Mutations in a minibinder designed against cytochrome b-c1 complex subunit 7

The target is cytochrome b-c1 complex subunit 7 from Oomycota.

Target sequence: MVLGQIAKLYQKSVAKQLRQLGLRYDDALVETAEVQRAVHWLNRDQSLARTRRLSRAADLSFKRAYLPEEIQNIQEPFNFYLQDKVAEATELADERNKLTKW

Starting binder sequence: SSEKPKALYNNLKENFKEGLEEIIEIEKELEEDDGDDDDDEVEEVIELLEDDVEDFVRNIYIAVEDLLRQ

Nothing here has been tested experimentally: all structures and all effects on binding are model predictions.

The first step, K4R in the binder's first helix, leaves the ranking about the same. Like lysine, arginine forms a salt bridge with target D59 and lies against A58 and F62, although it no longer packs against D59 itself. Either positive side chain appears to serve, and the starting design remains the reference.

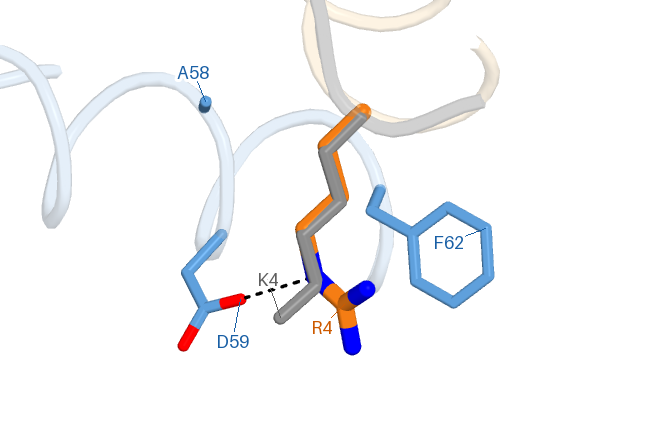
K4R beside target A58, D59 and F62, with the old side chain in gray, the new one in orange and target residues in blue. Only one of the repeated predictions is pictured each time, with dashes for its possible hydrogen bonds; the discussion ignores those that don't recur across predictions.

V42I, in the second helix, also ties with the reference. Both side chains rest on V2 and I6 near the target's N-terminus, so the extra carbon of isoleucine finds no new partner. Valine is kept.

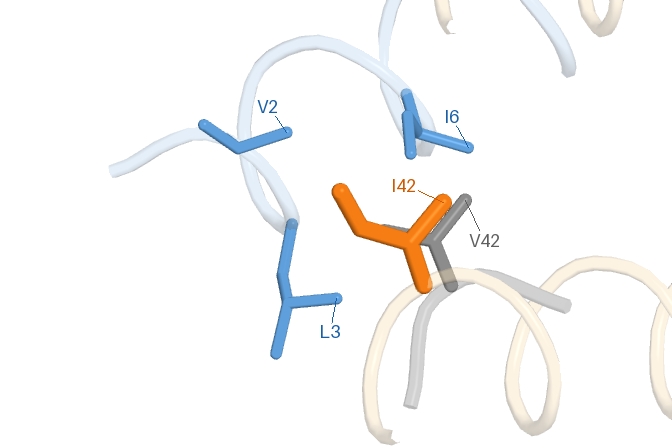
V42I with target V2, L3 and I6.

With N15G in the first helix, the design ranks better. Asparagine lies against target Q17 and hydrogen-bonds to both Q17 and Y66, whereas glycine only grazes Q17. An unfavorable approach between binder D66 and target E31 disappears, but it also does so with K4R, to no benefit. The contacts therefore do not explain the gain, though burying the polar amide may cost more than its hydrogen bonds return. The N15G design becomes the reference.

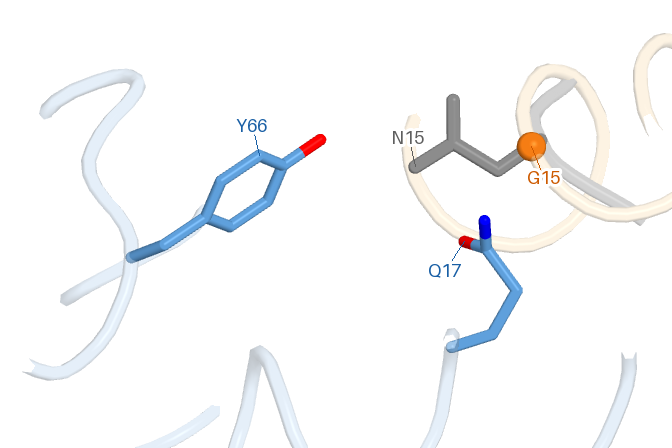
N15G with target Q17 and Y66.

The next step, L8A, ranks far worse. Leucine extends from the first helix onto target A57, A58 and S61, and with alanine in its place the complex cannot be modelled with confidence. These small target residues probably need a sizeable nonpolar partner to fill the space above them. Leucine stays.

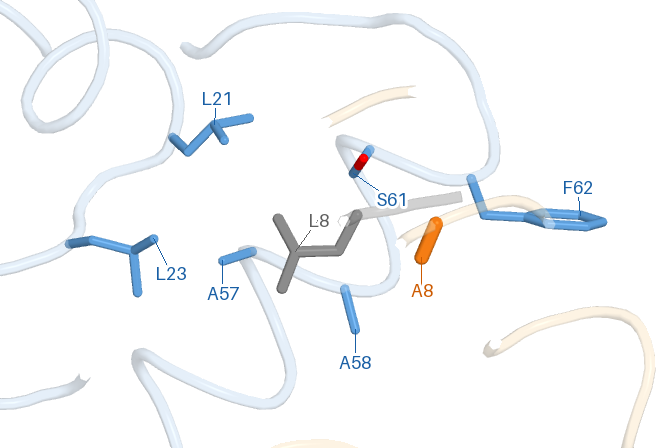
L8A with target L21, L23, A57, A58, S61 and F62.

A63K, in the second helix, is superior by the score. Alanine is only marginally in contact with target D27, V30 and L54. Lysine reaches far enough to lie along D27, A28 and E31, donate a hydrogen bond to the backbone of L29 and form a salt bridge with E31. It also approaches the positive target R50, but the fit with the acidic residues and the loop backbone seems to outweigh that repulsion. The mutation joins N15G in the reference.

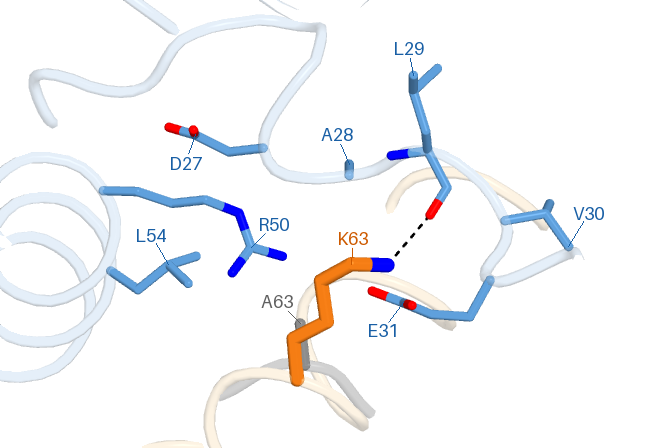
A63K with target D27, A28, L29, V30, E31, R50 and L54.

One turn farther along that helix, L67F ranks far worse and is dropped. Phenylalanine meets the same target residues as leucine, T51 and L54. Nearby, binder K63 gains a hydrogen bond to the backbone of target D27, while binder I60 loses contact with that residue. The rigid ring may fit this surface poorly and shift its neighbors, although the contacts alone do not account for so large a decline.

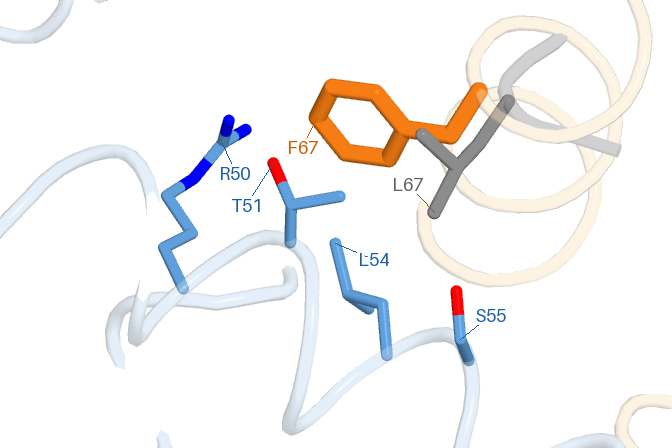
L67F with target R50, T51, L54 and S55.

F56R, also in the second helix, is far inferior by the score. Phenylalanine sits against a largely nonpolar patch formed by target L18, Y25 and A28. Arginine keeps only Y25, to which it adds a hydrogen bond. Binder L12 picks up target L23, but binder I26 leaves target L9, and binder I60 and K63 no longer pack against target D27. A charged group is probably a poor match for this patch, and the reference retains phenylalanine.

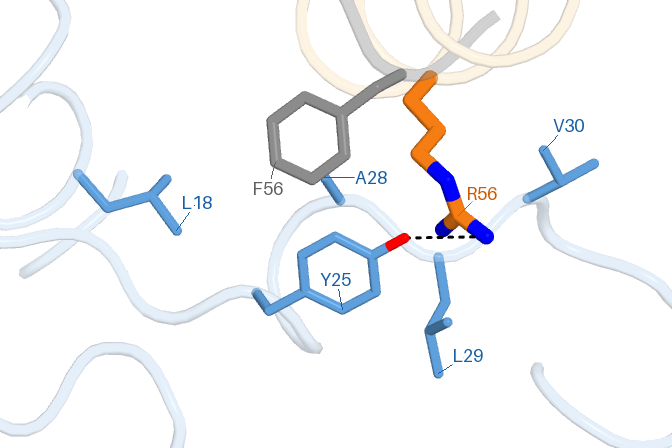
F56R with target L18, Y25, A28, L29 and V30.

The first-helix mutation E18A makes no appreciable difference to the ranking. Neither glutamate nor alanine holds a persistent contact with the target, which is consistent with a position outside the interface. It is not carried forward.

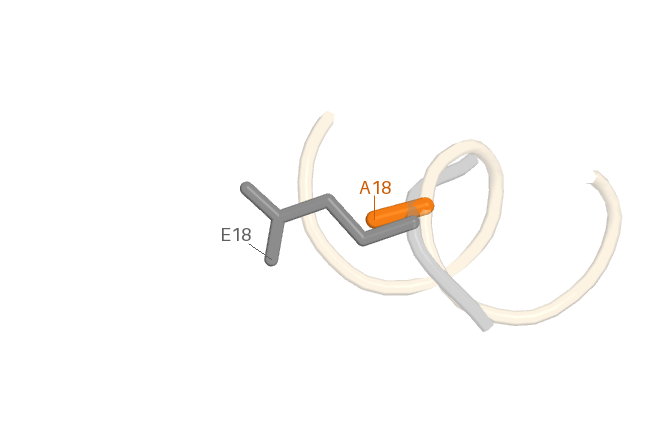
E18A, with no target residue close enough to be drawn.

L68D, near the end of the second helix, likewise ranks level with the reference. Leucine only brushes target S55 and A58, and aspartate has no stable partner. A charge is tolerated here, presumably because the leucine contributes little to begin with. The reference is unchanged.

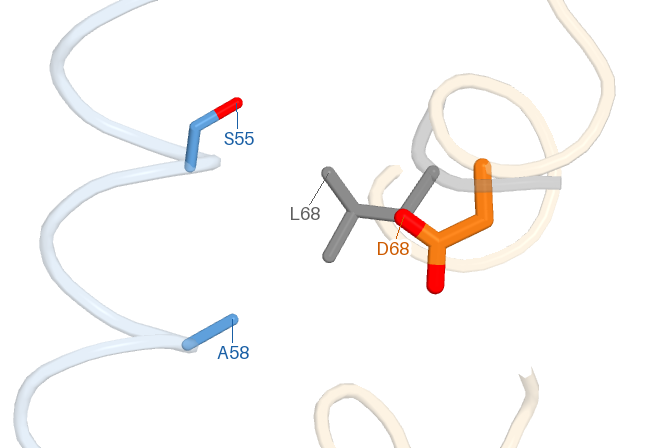
L68D with target S55 and A58.

At the start of the first helix, E3Y ranks far worse and is rejected. Tyrosine lies against target F62 just as glutamate does, so the aromatic ring brings no additional partner, and binder V45 loses its distant contact with target L3. These changes say little about the size of the decline. One possibility is the loss of a negative charge, which generally stabilizes the N-terminal end of a helix.

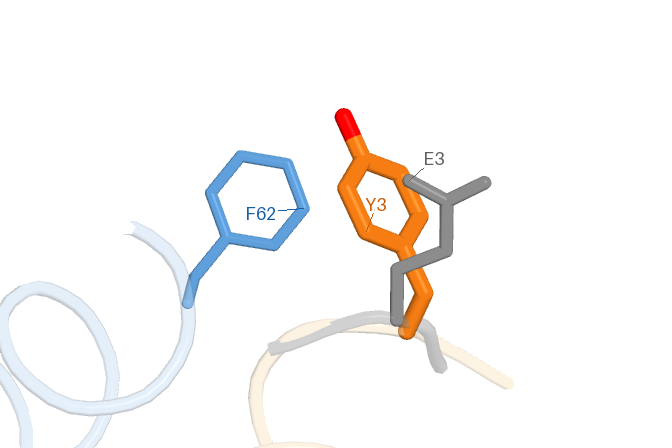
E3Y with target F62.

F16L, in the first helix, yields a design that is superior by the score. Leucine preserves the contacts that phenylalanine makes with target V14 and Q17. With the partners unchanged, the reason is not evident, but a smaller aliphatic side chain may settle more easily against this target helix. The reference now carries N15G, A63K and F16L.

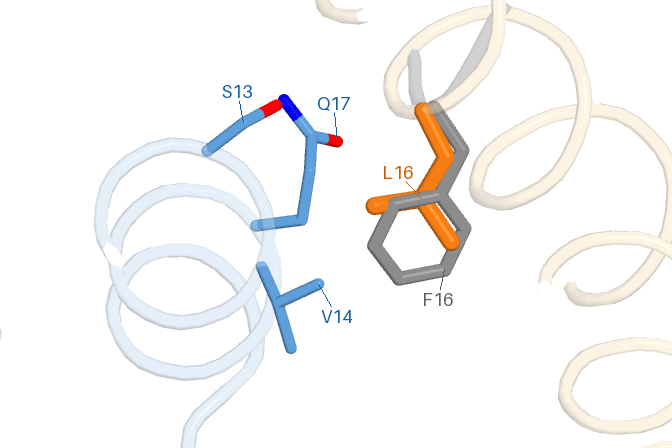
F16L with target S13, V14 and Q17.

K4R is tried again on this reference, and the ranking is again essentially unchanged. Arginine retains the salt bridge to target D59 and the contacts with A58 and F62, while giving up the packing against D59. The intervening mutations have not created a preference between the two basic residues, so lysine remains.

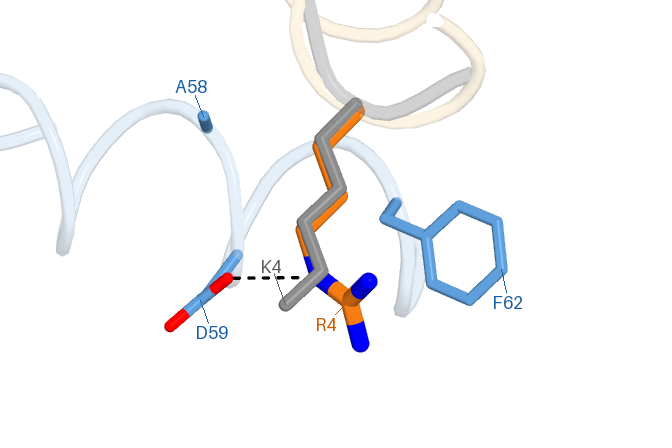
K4R with target A58, D59 and F62.

A repeat of L8A is far inferior to the reference by the score. Once the leucine that covers target A57, A58 and S61 is cut back to a methyl group, the prediction again yields no reliable binding arrangement. The mutations adopted since the earlier attempt do not compensate, which suggests that L8 anchors the first helix. It is retained.

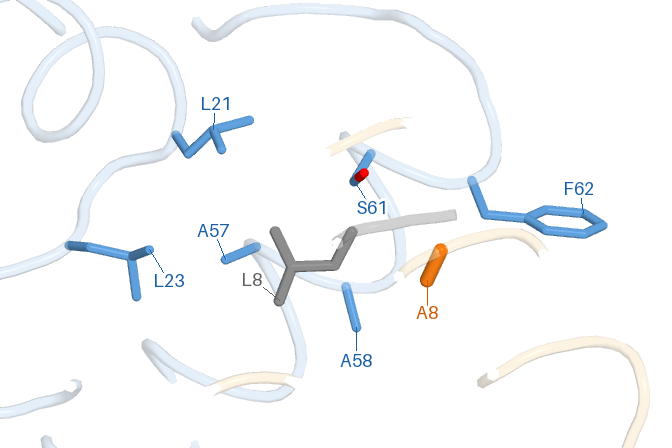
L8A with target L21, L23, A57, A58, S61 and F62.

F56H ranks far worse and is discarded. Histidine stays against target Y25 and A28 and hydrogen-bonds to Y25, but loses the contact phenylalanine has with L18. Binder N59 and K63 gain hydrogen bonds to the target backbone at E31 and D27, respectively, and binder V42 reaches target L3. In exchange, binder I60 and K63 lose packing against target D27, and K63 also against A28. As with arginine, new hydrogen bonds do not seem to pay for placing a polar group on a nonpolar patch.

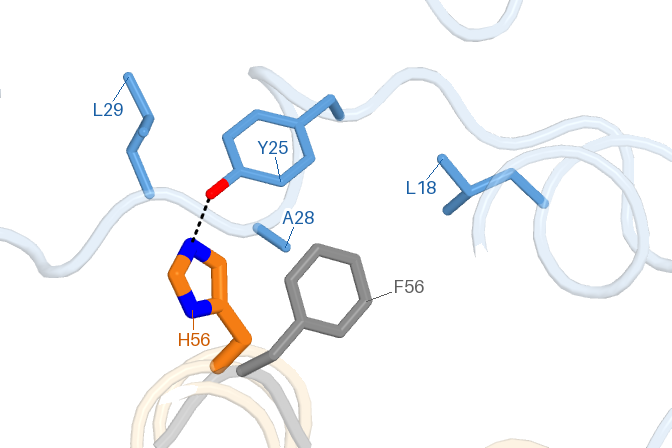
F56H with target L18, Y25, A28 and L29.

By the score, L8M is inferior, though less severely so than L8A. Methionine keeps target A57, A58 and S61 and extends to target L23. However, binder K4 no longer packs against target D59, and binder I60 loses target D27. With both a shorter and a longer side chain ranking lower, the site appears to prefer the branched shape of leucine, which stays in the reference.

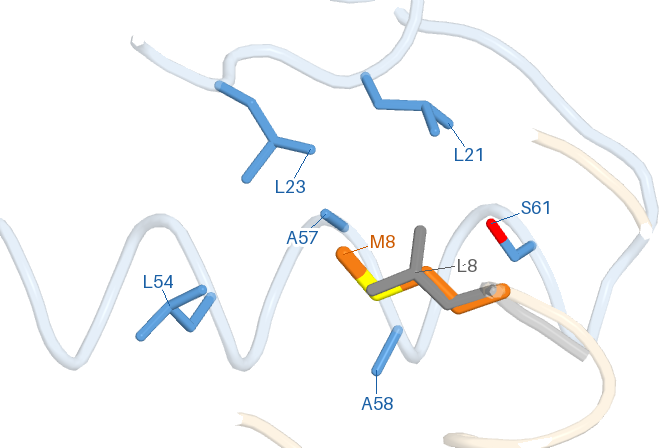
L8M with target L21, L23, L54, A57, A58 and S61.

The second-helix mutation V53W ranks worse. Valine rests on target Y10, whereas tryptophan leaves Y10 for V14 and Q17, and binder L16 loses both of those partners. The large ring thus seems to take over a surface that is already covered while abandoning its own. Valine is kept.

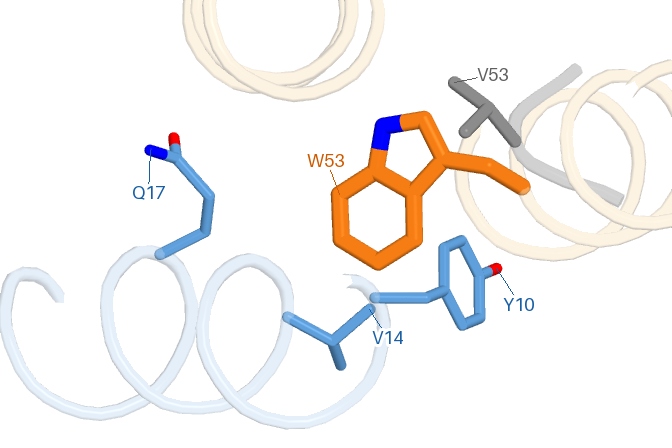
V53W with target Y10, V14 and Q17.

G19L, in the first helix, proves far inferior by the score. Glycine makes only a glancing contact with target S13, and leucine presses against L9, Y10 and S13. Binder E22 also reaches target L9, but binder I23 loses both L9 and Y10, and binder I60 loses target D27. The added bulk probably wedges between helices that otherwise sit close together, so glycine remains.

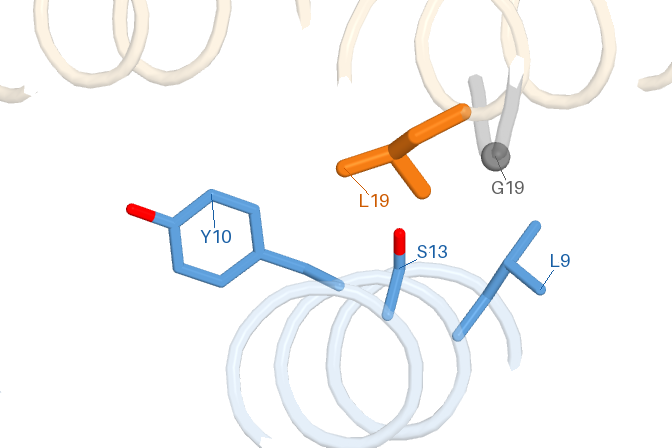
G19L with target L9, Y10 and S13.

V64I ranks far worse, despite adding only one carbon to the second helix. Isoleucine keeps valine's contact with target L54 and adds A58, while binder I60 again loses target D27. The site may be too tight for the extra carbon, although the contacts give only weak evidence for this. The mutation is not adopted.

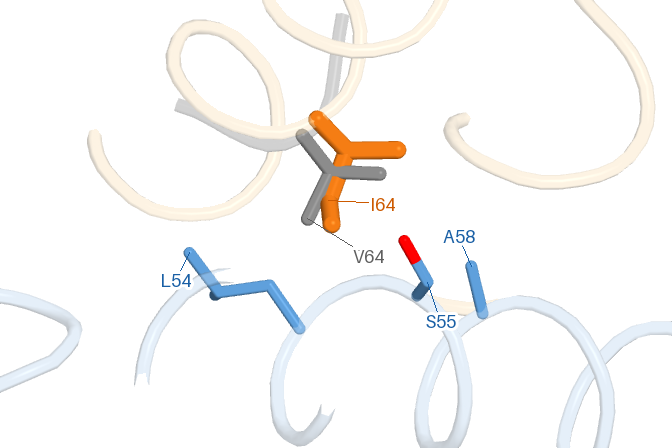
V64I with target L54, S55 and A58.

F56M ranks better and is carried forward. Methionine keeps target Y25 and A28 and trades phenylalanine's contact with L18 for one with V14. Around it, binder D52 gains a hydrogen bond to target Y25, binder N59 takes up the contact with target A28 that K63 loses, and binder I60 reaches target L23. Arginine and histidine also lose L18, so that loss alone cannot explain their decline. Methionine differs from them in being nonpolar, and its flexibility may let the neighbors settle better than the phenyl ring does.

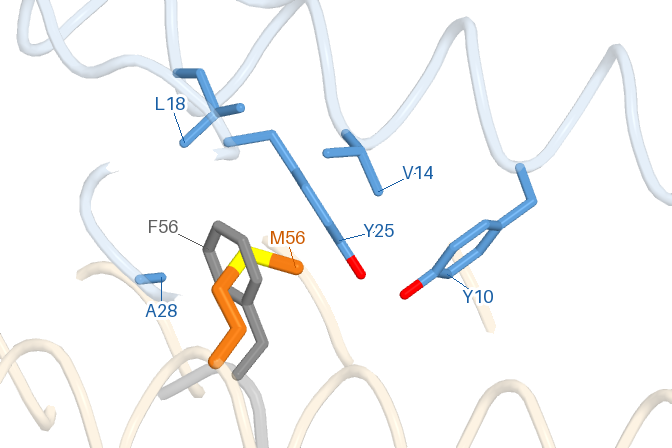
F56M with target Y10, V14, L18, Y25 and A28.

The best design overall combines N15G, F16L, F56M and A63K. It ranks far better than the starting design, and its interface is predicted with confidence.

Final binder sequence: SSEKPKALYNNLKEGLKEGLEEIIEIEKELEEDDGDDDDDEVEEVIELLEDDVEDMVRNIYIKVEDLLRQ

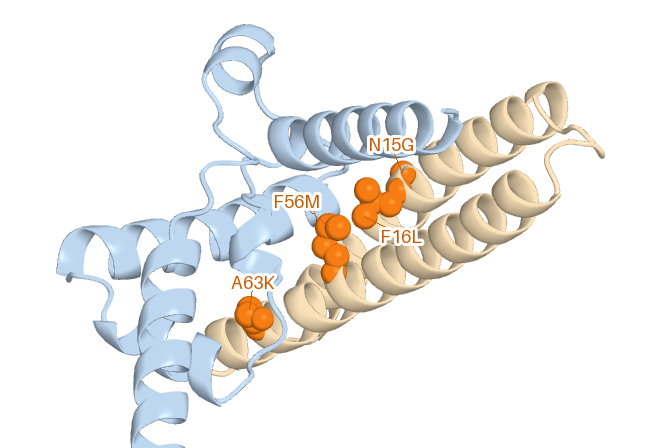
The whole final complex, with the target in pale blue, the binder in pale orange and the side chains that differ from the start as orange spheres.

For this target, the predictions favor a binder with closely fitted nonpolar side chains and charges placed beside opposite charges. Binder position 8 is best served by leucine against target A57, A58 and S61. Position 56 needs a nonpolar residue against target Y25 and A28, with methionine ahead of phenylalanine, and position 16 prefers leucine to phenylalanine against target V14 and Q17. Lysine at 63 pairs with target E31 and the neighboring loop backbone, while lysine or arginine at 4 pairs with target D59. Glycine is the preferred residue of those tried at 15 and 19, as are glutamate at 3, valine at 53 and 64, and leucine at 67. Positions 18, 42 and 68 tolerate the substitutions tested.

The predictions disfavor shortening or lengthening binder L8, placing a polar or charged group at 56, and adding bulk at 3, 19, 53, 64 or 67. A new contact or hydrogen bond is not in itself a sign of tighter predicted binding, particularly when neighboring residues lose their packing in exchange.